# Side-chain swaps at a nanobody interface with a Blastococcus protein

The target was an IPT/TIG domain-containing protein from Blastococcus.

Target sequence, possibly a single domain of the protein: MSEPGVLELGTGFRDDDVSVLVDGREVWSAAGVTTDYSVGLAAVVPLPATGPGEIEVRVGDRARGTRQVQGQAAAGPLRLRCDLDPAGAMALGTAPEGPVF

Starting nanobody (VHH), numbered sequentially along the chain: QVQLQESGGGLVQAGGSLRLSCAASGSIFRLYFMGWYRQAPGKEREFVAAIFWDGSTYYADSVKGRFTISRDNAKNTVYLQMNSLKPEDTAVYYCAVVDVTPRVKAYWGQGTQVTVSS

This is the structural model for those sequences.
Amino acid sequence: MSEPGVLELGTGFRDDDVSVLVDGREVWSAAGVTTDYSVGLAAVVPLPATGPGEIEVRVGDRARGTRQVQGQAAAGPLRLRCDLDPAGAMALGTAPEGPVF
Amino acid sequence: QVQLQESGGGLVQAGGSLRLSCAASGSIFRLYFMGWYRQAPGKEREFVAAIFWDGSTYYADSVKGRFTISRDNAKNTVYLQMNSLKPEDTAVYYCAVVDVTPRVKAYWGQGTQVTVSS
Repeated sequence: MSEPGVLELGTGFRDDDVSVLVDGREVWSAAGVTTDYSVGLAAVVPLPATGPGEIEVRVGDRARGTRQVQGQAAAGPLRLRCDLDPAGAMALGTAPEGPVF
Repeated sequence: QVQLQESGGGLVQAGGSLRLSCAASGSIFRLYFMGWYRQAPGKEREFVAAIFWDGSTYYADSVKGRFTISRDNAKNTVYLQMNSLKPEDTAVYYCAVVDVTPRVKAYWGQGTQVTVSS
């Protein structure tokens, strides 16, 4: 079954335990999440149906963020992206076009 | 394990064309994208073109309109058609395949040299 969208876990991940929740329900988790800086990605998380909802990303005890999302974008599957800066602040939003370094 | 075999590089005059190929063999769990990167001597590696799991394609601004990425589903092969080549396109071109097994696995080719003479 094709997935309606994805969440990229991008830069700033360092052997992290990550949980991703949709409307409060965990849909993905992994340990040891680490950014591969050659391609700017740590993981690609499949997202369930694209109706309106809240995405939450938890990164151990050091970072957490939420984002309200609308349904499917007119032009294709929803691509979201989560990046962490060196201080652990989280950016969670629409992924840029193409690969990110 | 995924293995990548690149071909199609060489020496070409400015304004000419080359077609790069990258054949992927082995097991891909969940393909995210296949693409091309390049690195000129003394410069950082840069993105050139990618084709994603849903068939969408993306290009660096410097090559848009001149390069075309495509995939042959039957052969697990990605191609880069490079037209209107310029001396600044001179670089080693690397194929990449990004597979996902909840975490990212990036596979890289050995690189193929493209040299564009003026």

All structures and outcomes described here came from computation, so each verdict reflects a predicted interface and not a measured affinity.

## The CDR2 and CDR3 contacts

In the first round, the CDR2 swap Y58H was predicted to be harmful. The binder's Tyr58 had rested against Glu97 and Gly98, in a loop near the end of the target chain. With histidine there, the nanobody could not be placed reliably. The smaller, more polar ring may have covered this loop less well, and the starting design was retained.

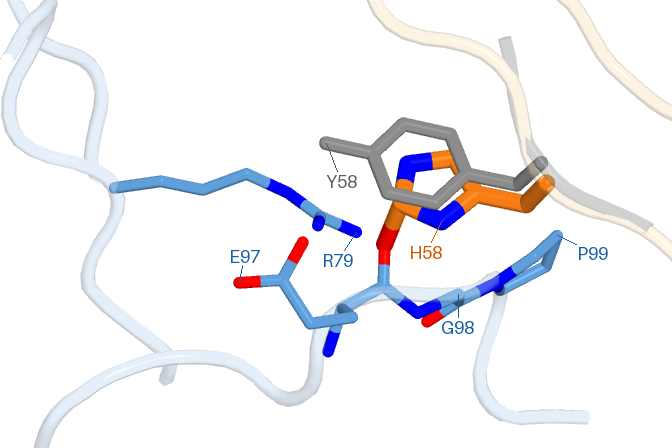
Y58H beside target Arg79, Glu97, Gly98 and Pro99, with the old side chain in gray, the new one in orange and target residues in blue. Dashes in these pictures mark polar contacts in a single prediction; the description keeps to bonds found in a majority of the models.

A50R, also in CDR2, was predicted to be helpful and became part of the best design so far. Ala50 had sat against target Pro99, whereas the arginine only grazed target Gly98, Pro99 and Val100. Binder Tyr58 gained a hydrogen bond to target Arg79, while binder Phe33 and Phe52 lost their contacts with the Pro99 loop. These mixed changes did not clearly explain the gain, although a positive charge may have suited a target that is acidic overall.

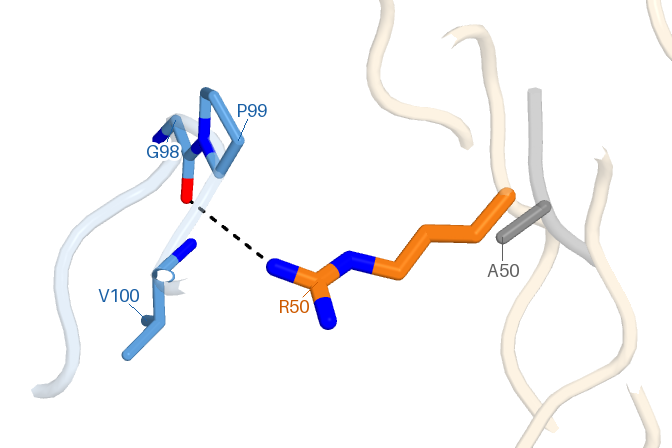
A50R with target Gly98, Pro99 and Val100.

The CDR3 swap V104W was predicted to be very harmful. Val104 had lain along the target strand formed by Leu41, Ala42 and Ala43, and the variant yielded no dependable model of the complex. Tryptophan was probably too large for a site where the binder loop ran so close to the strand.

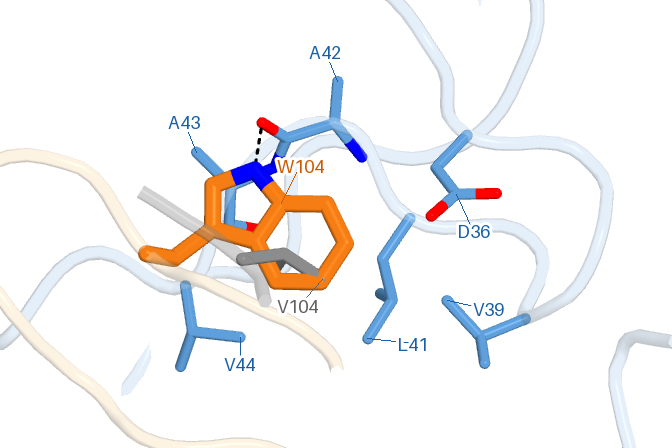
V104W with target Asp36, Val39 and Leu41 to Val44.

The fourth round introduced F52Y+R103I, in CDR2 and CDR3, and the pair was predicted to be very helpful. Arg103 had only brushed target Ala31 and Ala42, whereas isoleucine settled against target Trp28, giving that aromatic ring a nonpolar partner. Phe52 had leaned on target Arg79, but tyrosine made only light contact with it and with target Glu8 and Pro99. Elsewhere, binder Arg50 and Tyr58 closed onto Pro99 and binder Pro102 onto target Val45, while Tyr58 lost its hydrogen bond to Arg79. The new hydrophobic contact was a plausible source of the gain, but neither swap was tested alone. Both were carried forward with A50R.

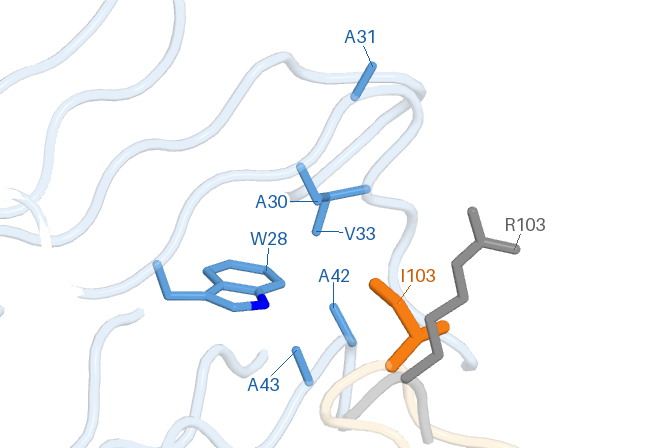
R103I with target Trp28, Ala30, Ala31, Val33, Ala42 and Ala43.

Against this new best design so far, R50N+Y58P in CDR2 was predicted to be strongly harmful. Arg50 had contacted target Pro99 and hydrogen-bonded to the backbone of target Phe101, but the shorter asparagine scarcely reached Pro99. Pro58 stayed against target Glu97 and Gly98, without the tyrosine's Pro99 contact or its hydrogen bond to the Glu97 backbone. Binder Trp53 gained contact with target Arg79, yet the binder's framework residues Tyr37 and Arg45 lost hydrogen bonds to the target backbone, and its Pro102 left target Val45. The disturbance thus spread beyond CDR2 and could not be assigned to either swap.

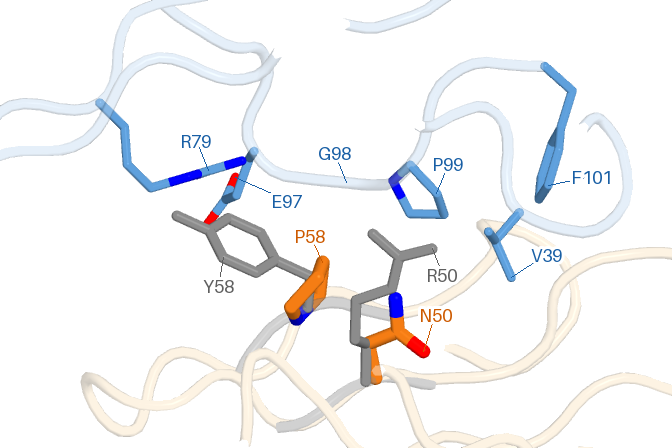
R50N+Y58P with target Arg79, Glu97, Gly98, Pro99 and Phe101.

Y58F+V104I, spanning CDR2 and CDR3, was predicted to be harmful. Phe58 still met target Glu97 and Pro99, but it lost Gly98 and had no hydroxyl to offer the Glu97 backbone. Ile104 kept the valine's contacts, including a backbone hydrogen bond with target Ala42, and also reached target Asp36. Nearby, binder Pro102 lost its hold on target Val44 and Val45, and binder Ile103 came away from target Trp28. The missing hydroxyl, a CDR3 displaced by the larger side chain, or both could have been responsible.

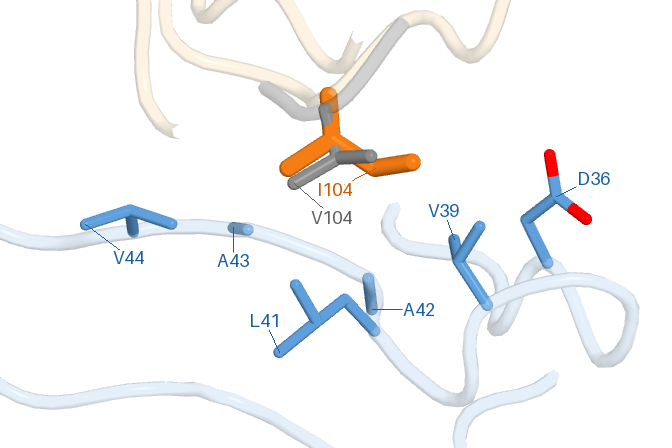
V104I with target Asp36, Val39 and Leu41 to Val44.

Near the end of CDR3, A106Y was predicted to be severely harmful. The alanine's methyl group had been tucked against target Val39, and with tyrosine the binder found no convincing position. This suggested that there was little room for a ring beside that target loop.

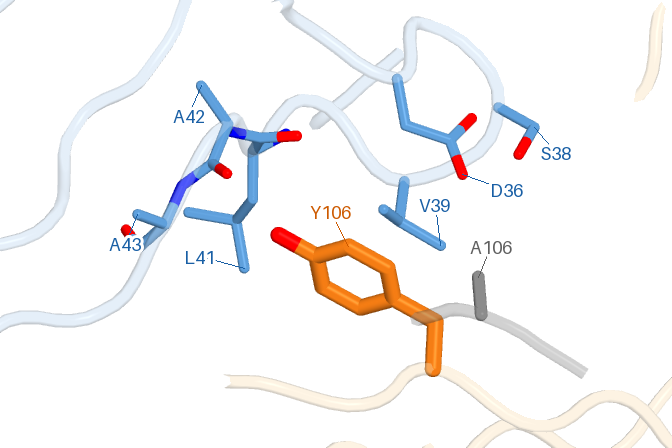
A106Y with target Asp36, Ser38, Val39 and Leu41 to Ala43.

The eighth round made the CDR3 swap P102G, which was predicted to be harmful. Glycine preserved the backbone hydrogen bond with target Val44 but gave up the proline ring's contacts with target Trp28 and Val45. Binder Ile103 also lost Trp28, and a regained hydrogen bond from binder Tyr58 to target Arg79 did not compensate. Proline probably supplied both a nonpolar surface and a restrained backbone that positioned its neighbour.

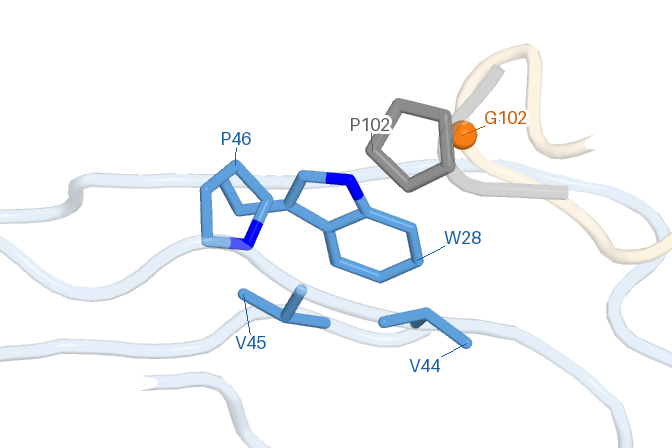
P102G with target Trp28, Val44, Val45 and Pro46.

## The tyrosines of CDR1 and CDR2

Y32D+Y58F was predicted to be very harmful. In CDR1, Tyr32 had hydrogen-bonded to target Glu8 while lying against that residue and target Leu41 and Val44. In CDR2, Tyr58 had bonded to the backbone of target Glu97. The variant's placement was too uncertain for new contacts to be read. Aspartate would have set a negative charge near Glu8, and phenylalanine lacked the bonding hydroxyl, but this round could not separate the effects.

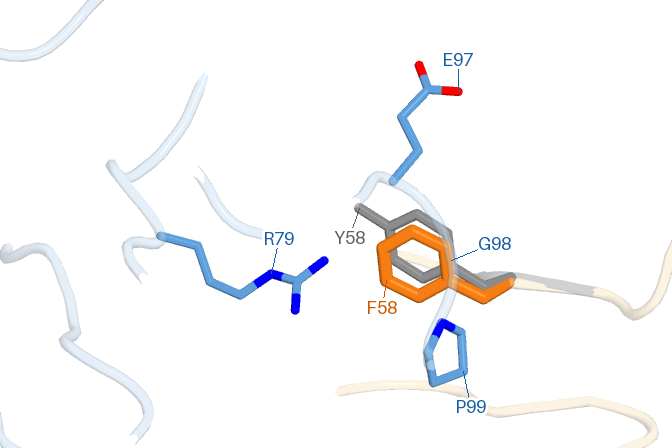
Y58F, with the variant laid onto the earlier design's pose, beside target Arg79, Glu97, Gly98 and Pro99.

Made on its own, Y58E was predicted to be strongly harmful. The tyrosine had covered target Glu97 to Pro99, but the binder now adopted a different pose, in which Glu58 only skimmed target Thr66, Met90, Ala91 and Leu92. Loss of the ring, perhaps compounded by repulsion from Glu97, may have made the original arrangement unfavourable.

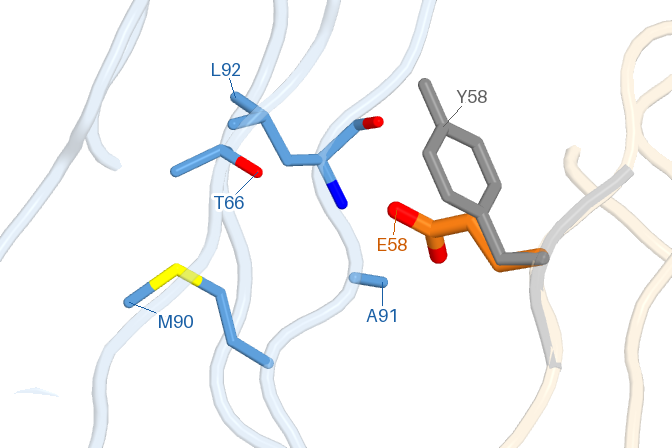
Y58E, with the old binder laid onto the new pose, beside target Thr66, Met90, Ala91 and Leu92.

In the eleventh round, the CDR1 swap Y32R was predicted to be very harmful. No trustworthy arrangement replaced the one in which tyrosine had met target Glu8, Leu41 and Val44. Arginine can in principle pair with a glutamate, but its flexible, charged side chain was probably a poor substitute for a ring lying on leucine and valine.

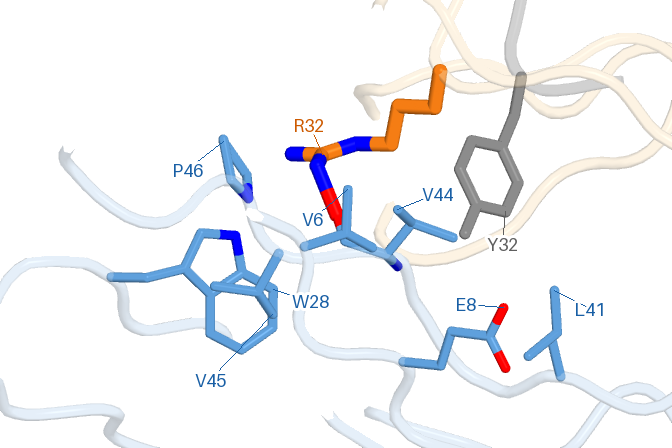
Y32R with target Val6, Glu8, Trp28, Leu41 and Val44 to Pro46.

The combination Y32W+D54S, in CDR1 and CDR2, was predicted to be severely harmful. Trp32 remained against target Glu8 and Val44 and reached target Val6, but it lost the hydrogen bond to Glu8 and the contact with target Leu41. Asp54 had only a glancing contact with target Pro77, and serine made no consistent contact. An aromatic ring alone may have been insufficient at position 32, although a contribution from D54S could not be excluded.

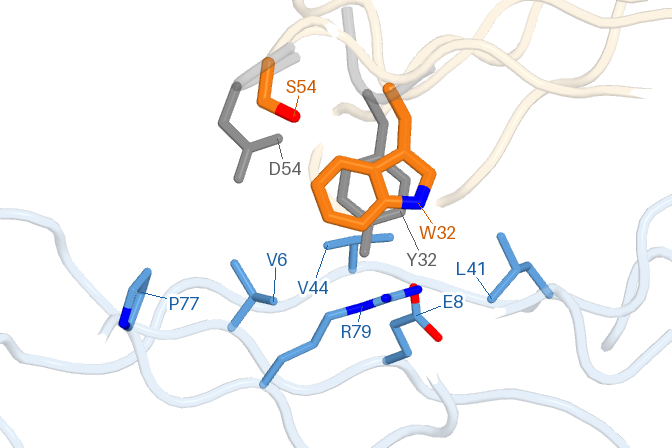
Y32W+D54S with target Val6, Glu8, Leu41, Val44, Pro77 and Arg79.

## CDR3 along the target strand

V100L in the binder's CDR3 was predicted to be harmful. Leucine touched target Val44 as valine had, but binder Pro102 lost its contacts with target Trp28 and Val45 and its backbone hydrogen bond with Val44. The longer side chain seemed to keep its own contact while pushing the adjoining part of the loop off the strand.

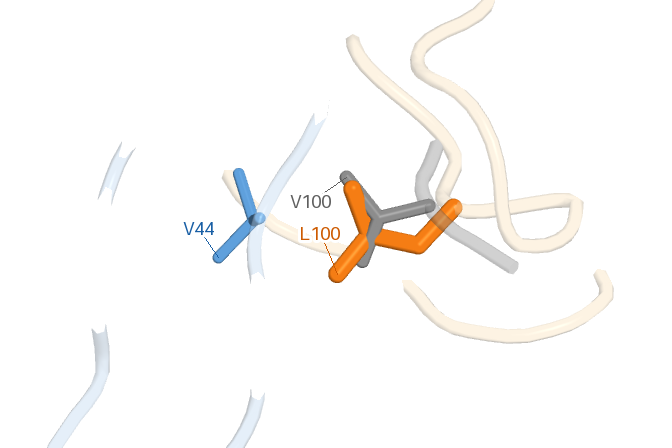
V100L with target Val44.

Two positions along, P102S was predicted to be harmful. Serine only brushed target Trp28, Ala30 and Ala43, without the proline's contact with target Val45 or its backbone bond to target Val44. Binder Ile103, Arg45 and Arg50 also lost close contact with target Trp28, Ser38 and Pro99, respectively. A new hydrogen bond from binder Arg30 to the Val44 backbone and a contact between binder Tyr52 and target Arg79 did not make up the difference. As with glycine, the proline's rigid nonpolar ring appeared to be missed.

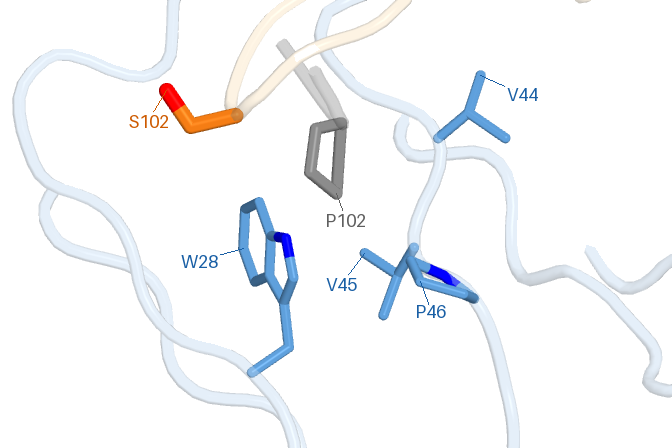
P102S with target Trp28, Val44, Val45 and Pro46.

At the same position, P102Y was predicted to be very harmful. Despite its size, tyrosine made only faint contact with target Trp28 and Ala43. The backbone bond to target Val44 disappeared, and binder Ile103 again parted from Trp28. A larger ring apparently could not stand in for the compact shape and backbone geometry of proline.

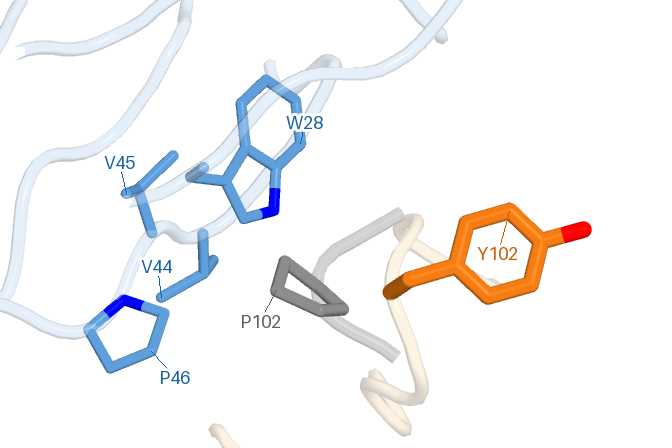
P102Y with target Trp28, Val44, Val45 and Pro46.

## CDR1 and CDR2 around target Glu8 and Pro99

The sixteenth round combined Y32T+D54W and was predicted to be strongly harmful. The complex could no longer be modelled with confidence. Threonine has a hydroxyl but was probably too short to span target Glu8, Leu41 and Val44 as tyrosine had. Tryptophan added bulk where Asp54 had just reached target Pro77, and its share of the effect remained unknown.

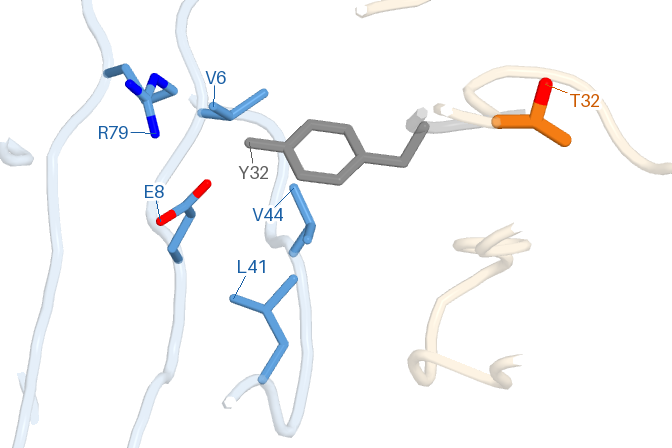
Y32T, with the variant laid onto the earlier design's pose, beside target Val6, Glu8, Leu41, Val44 and Arg79.

R50K in CDR2 was predicted to be harmless, bringing no real change, and arginine was kept. Lysine had no lasting contact with the target, so the arginine's interactions with target Pro99 and the Phe101 backbone were lost. Binder Tyr58 also left Pro99, while binder Tyr32 gained target Val6. The arginine's particular contacts therefore seemed dispensable, and the length or positive charge shared by both residues may have mattered more.

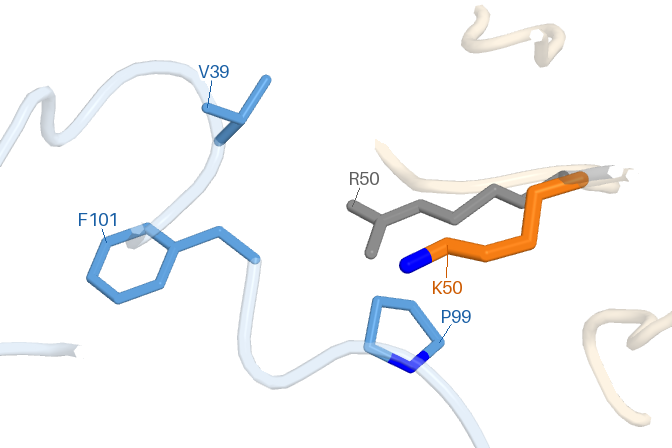
R50K with target Val39, Pro99 and Phe101.

Y32D+R50K was predicted to be very harmful. The binder had no reliable placement, leaving no counterpart to the contacts of Tyr32 around target Glu8 or of Arg50 around target Pro99. Because R50K alone had been tolerated, Y32D was the likely cause, plausibly through loss of the ring and repulsion from Glu8.

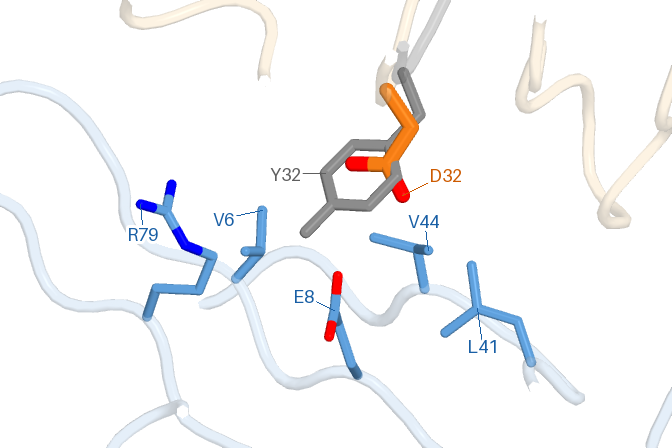
Y32D with target Val6, Glu8, Leu41, Val44 and Arg79.

The single CDR1 swap Y32I was predicted to be severely harmful, and it left the binder's position on the target unresolved. Isoleucine might have suited target Leu41 and Val44, but it had neither the tyrosine's reach nor a way to hydrogen-bond to target Glu8. Hydrophobicity alone appeared insufficient here.

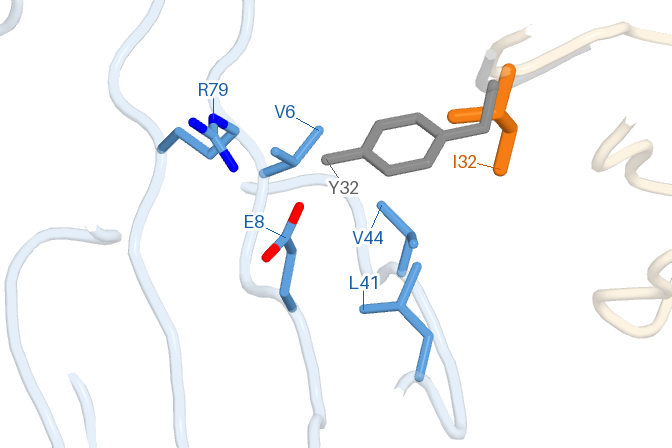
Y32I, with the variant laid onto the earlier design's pose, beside target Val6, Glu8, Leu41, Val44 and Arg79.

## The interface as a whole

The best design overall carried A50R+F52Y+R103I. Its interface was modelled with confidence and was predicted to be far better than that of the starting nanobody.

Final sequence: QVQLQESGGGLVQAGGSLRLSCAASGSIFRLYFMGWYRQAPGKEREFVARIYWDGSTYYADSVKGRFTISRDNAKNTVYLQMNSLKPEDTAVYYCAVVDVTPIVKAYWGQGTQVTVSS

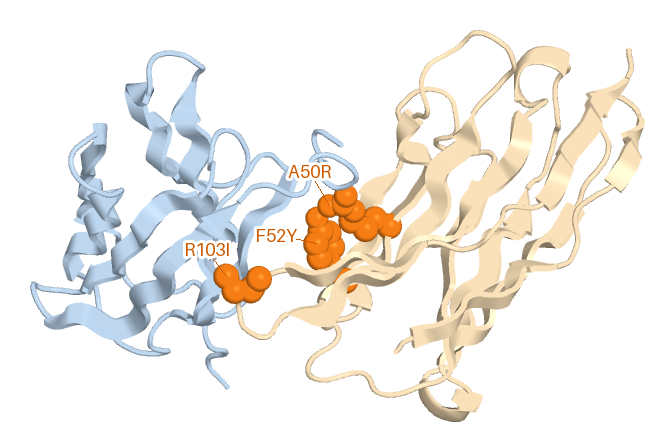
The whole final complex, with the target in pale blue, the binder in pale orange and the side chains of A50R+F52Y+R103I as orange spheres.

The predictions favoured tyrosine at binder position 32, with its hydroxyl available to target Glu8 and its ring against target Leu41 and Val44. Every variant that replaced it fared much worse. They also favoured tyrosine at position 58, over target Glu97 to Pro99, where histidine and glutamate were each harmful. At position 50, a long, positively charged residue was preferred, with arginine and lysine about equal. The binder's framework supplied further contacts that no swap tested, with Tyr37 and Phe47 at target Phe101, and Arg45 and Trp108 at target Ser38.

In CDR3, the predictions favoured compact nonpolar side chains that let the binder backbone pair with target Ala42 and Val44. Binder Val100 lay on target Val44, Pro102 on target Trp28 and Val45, Val104 on target Leu41 to Ala43, and Ala106 on target Val39. Binder Ile103 against Trp28 was favoured jointly with Tyr52. The changes to avoid were replacing Tyr32, Tyr58 or Pro102 and enlarging the closely fitted CDR3 residues, above all with aromatic rings at positions 102, 104 or 106.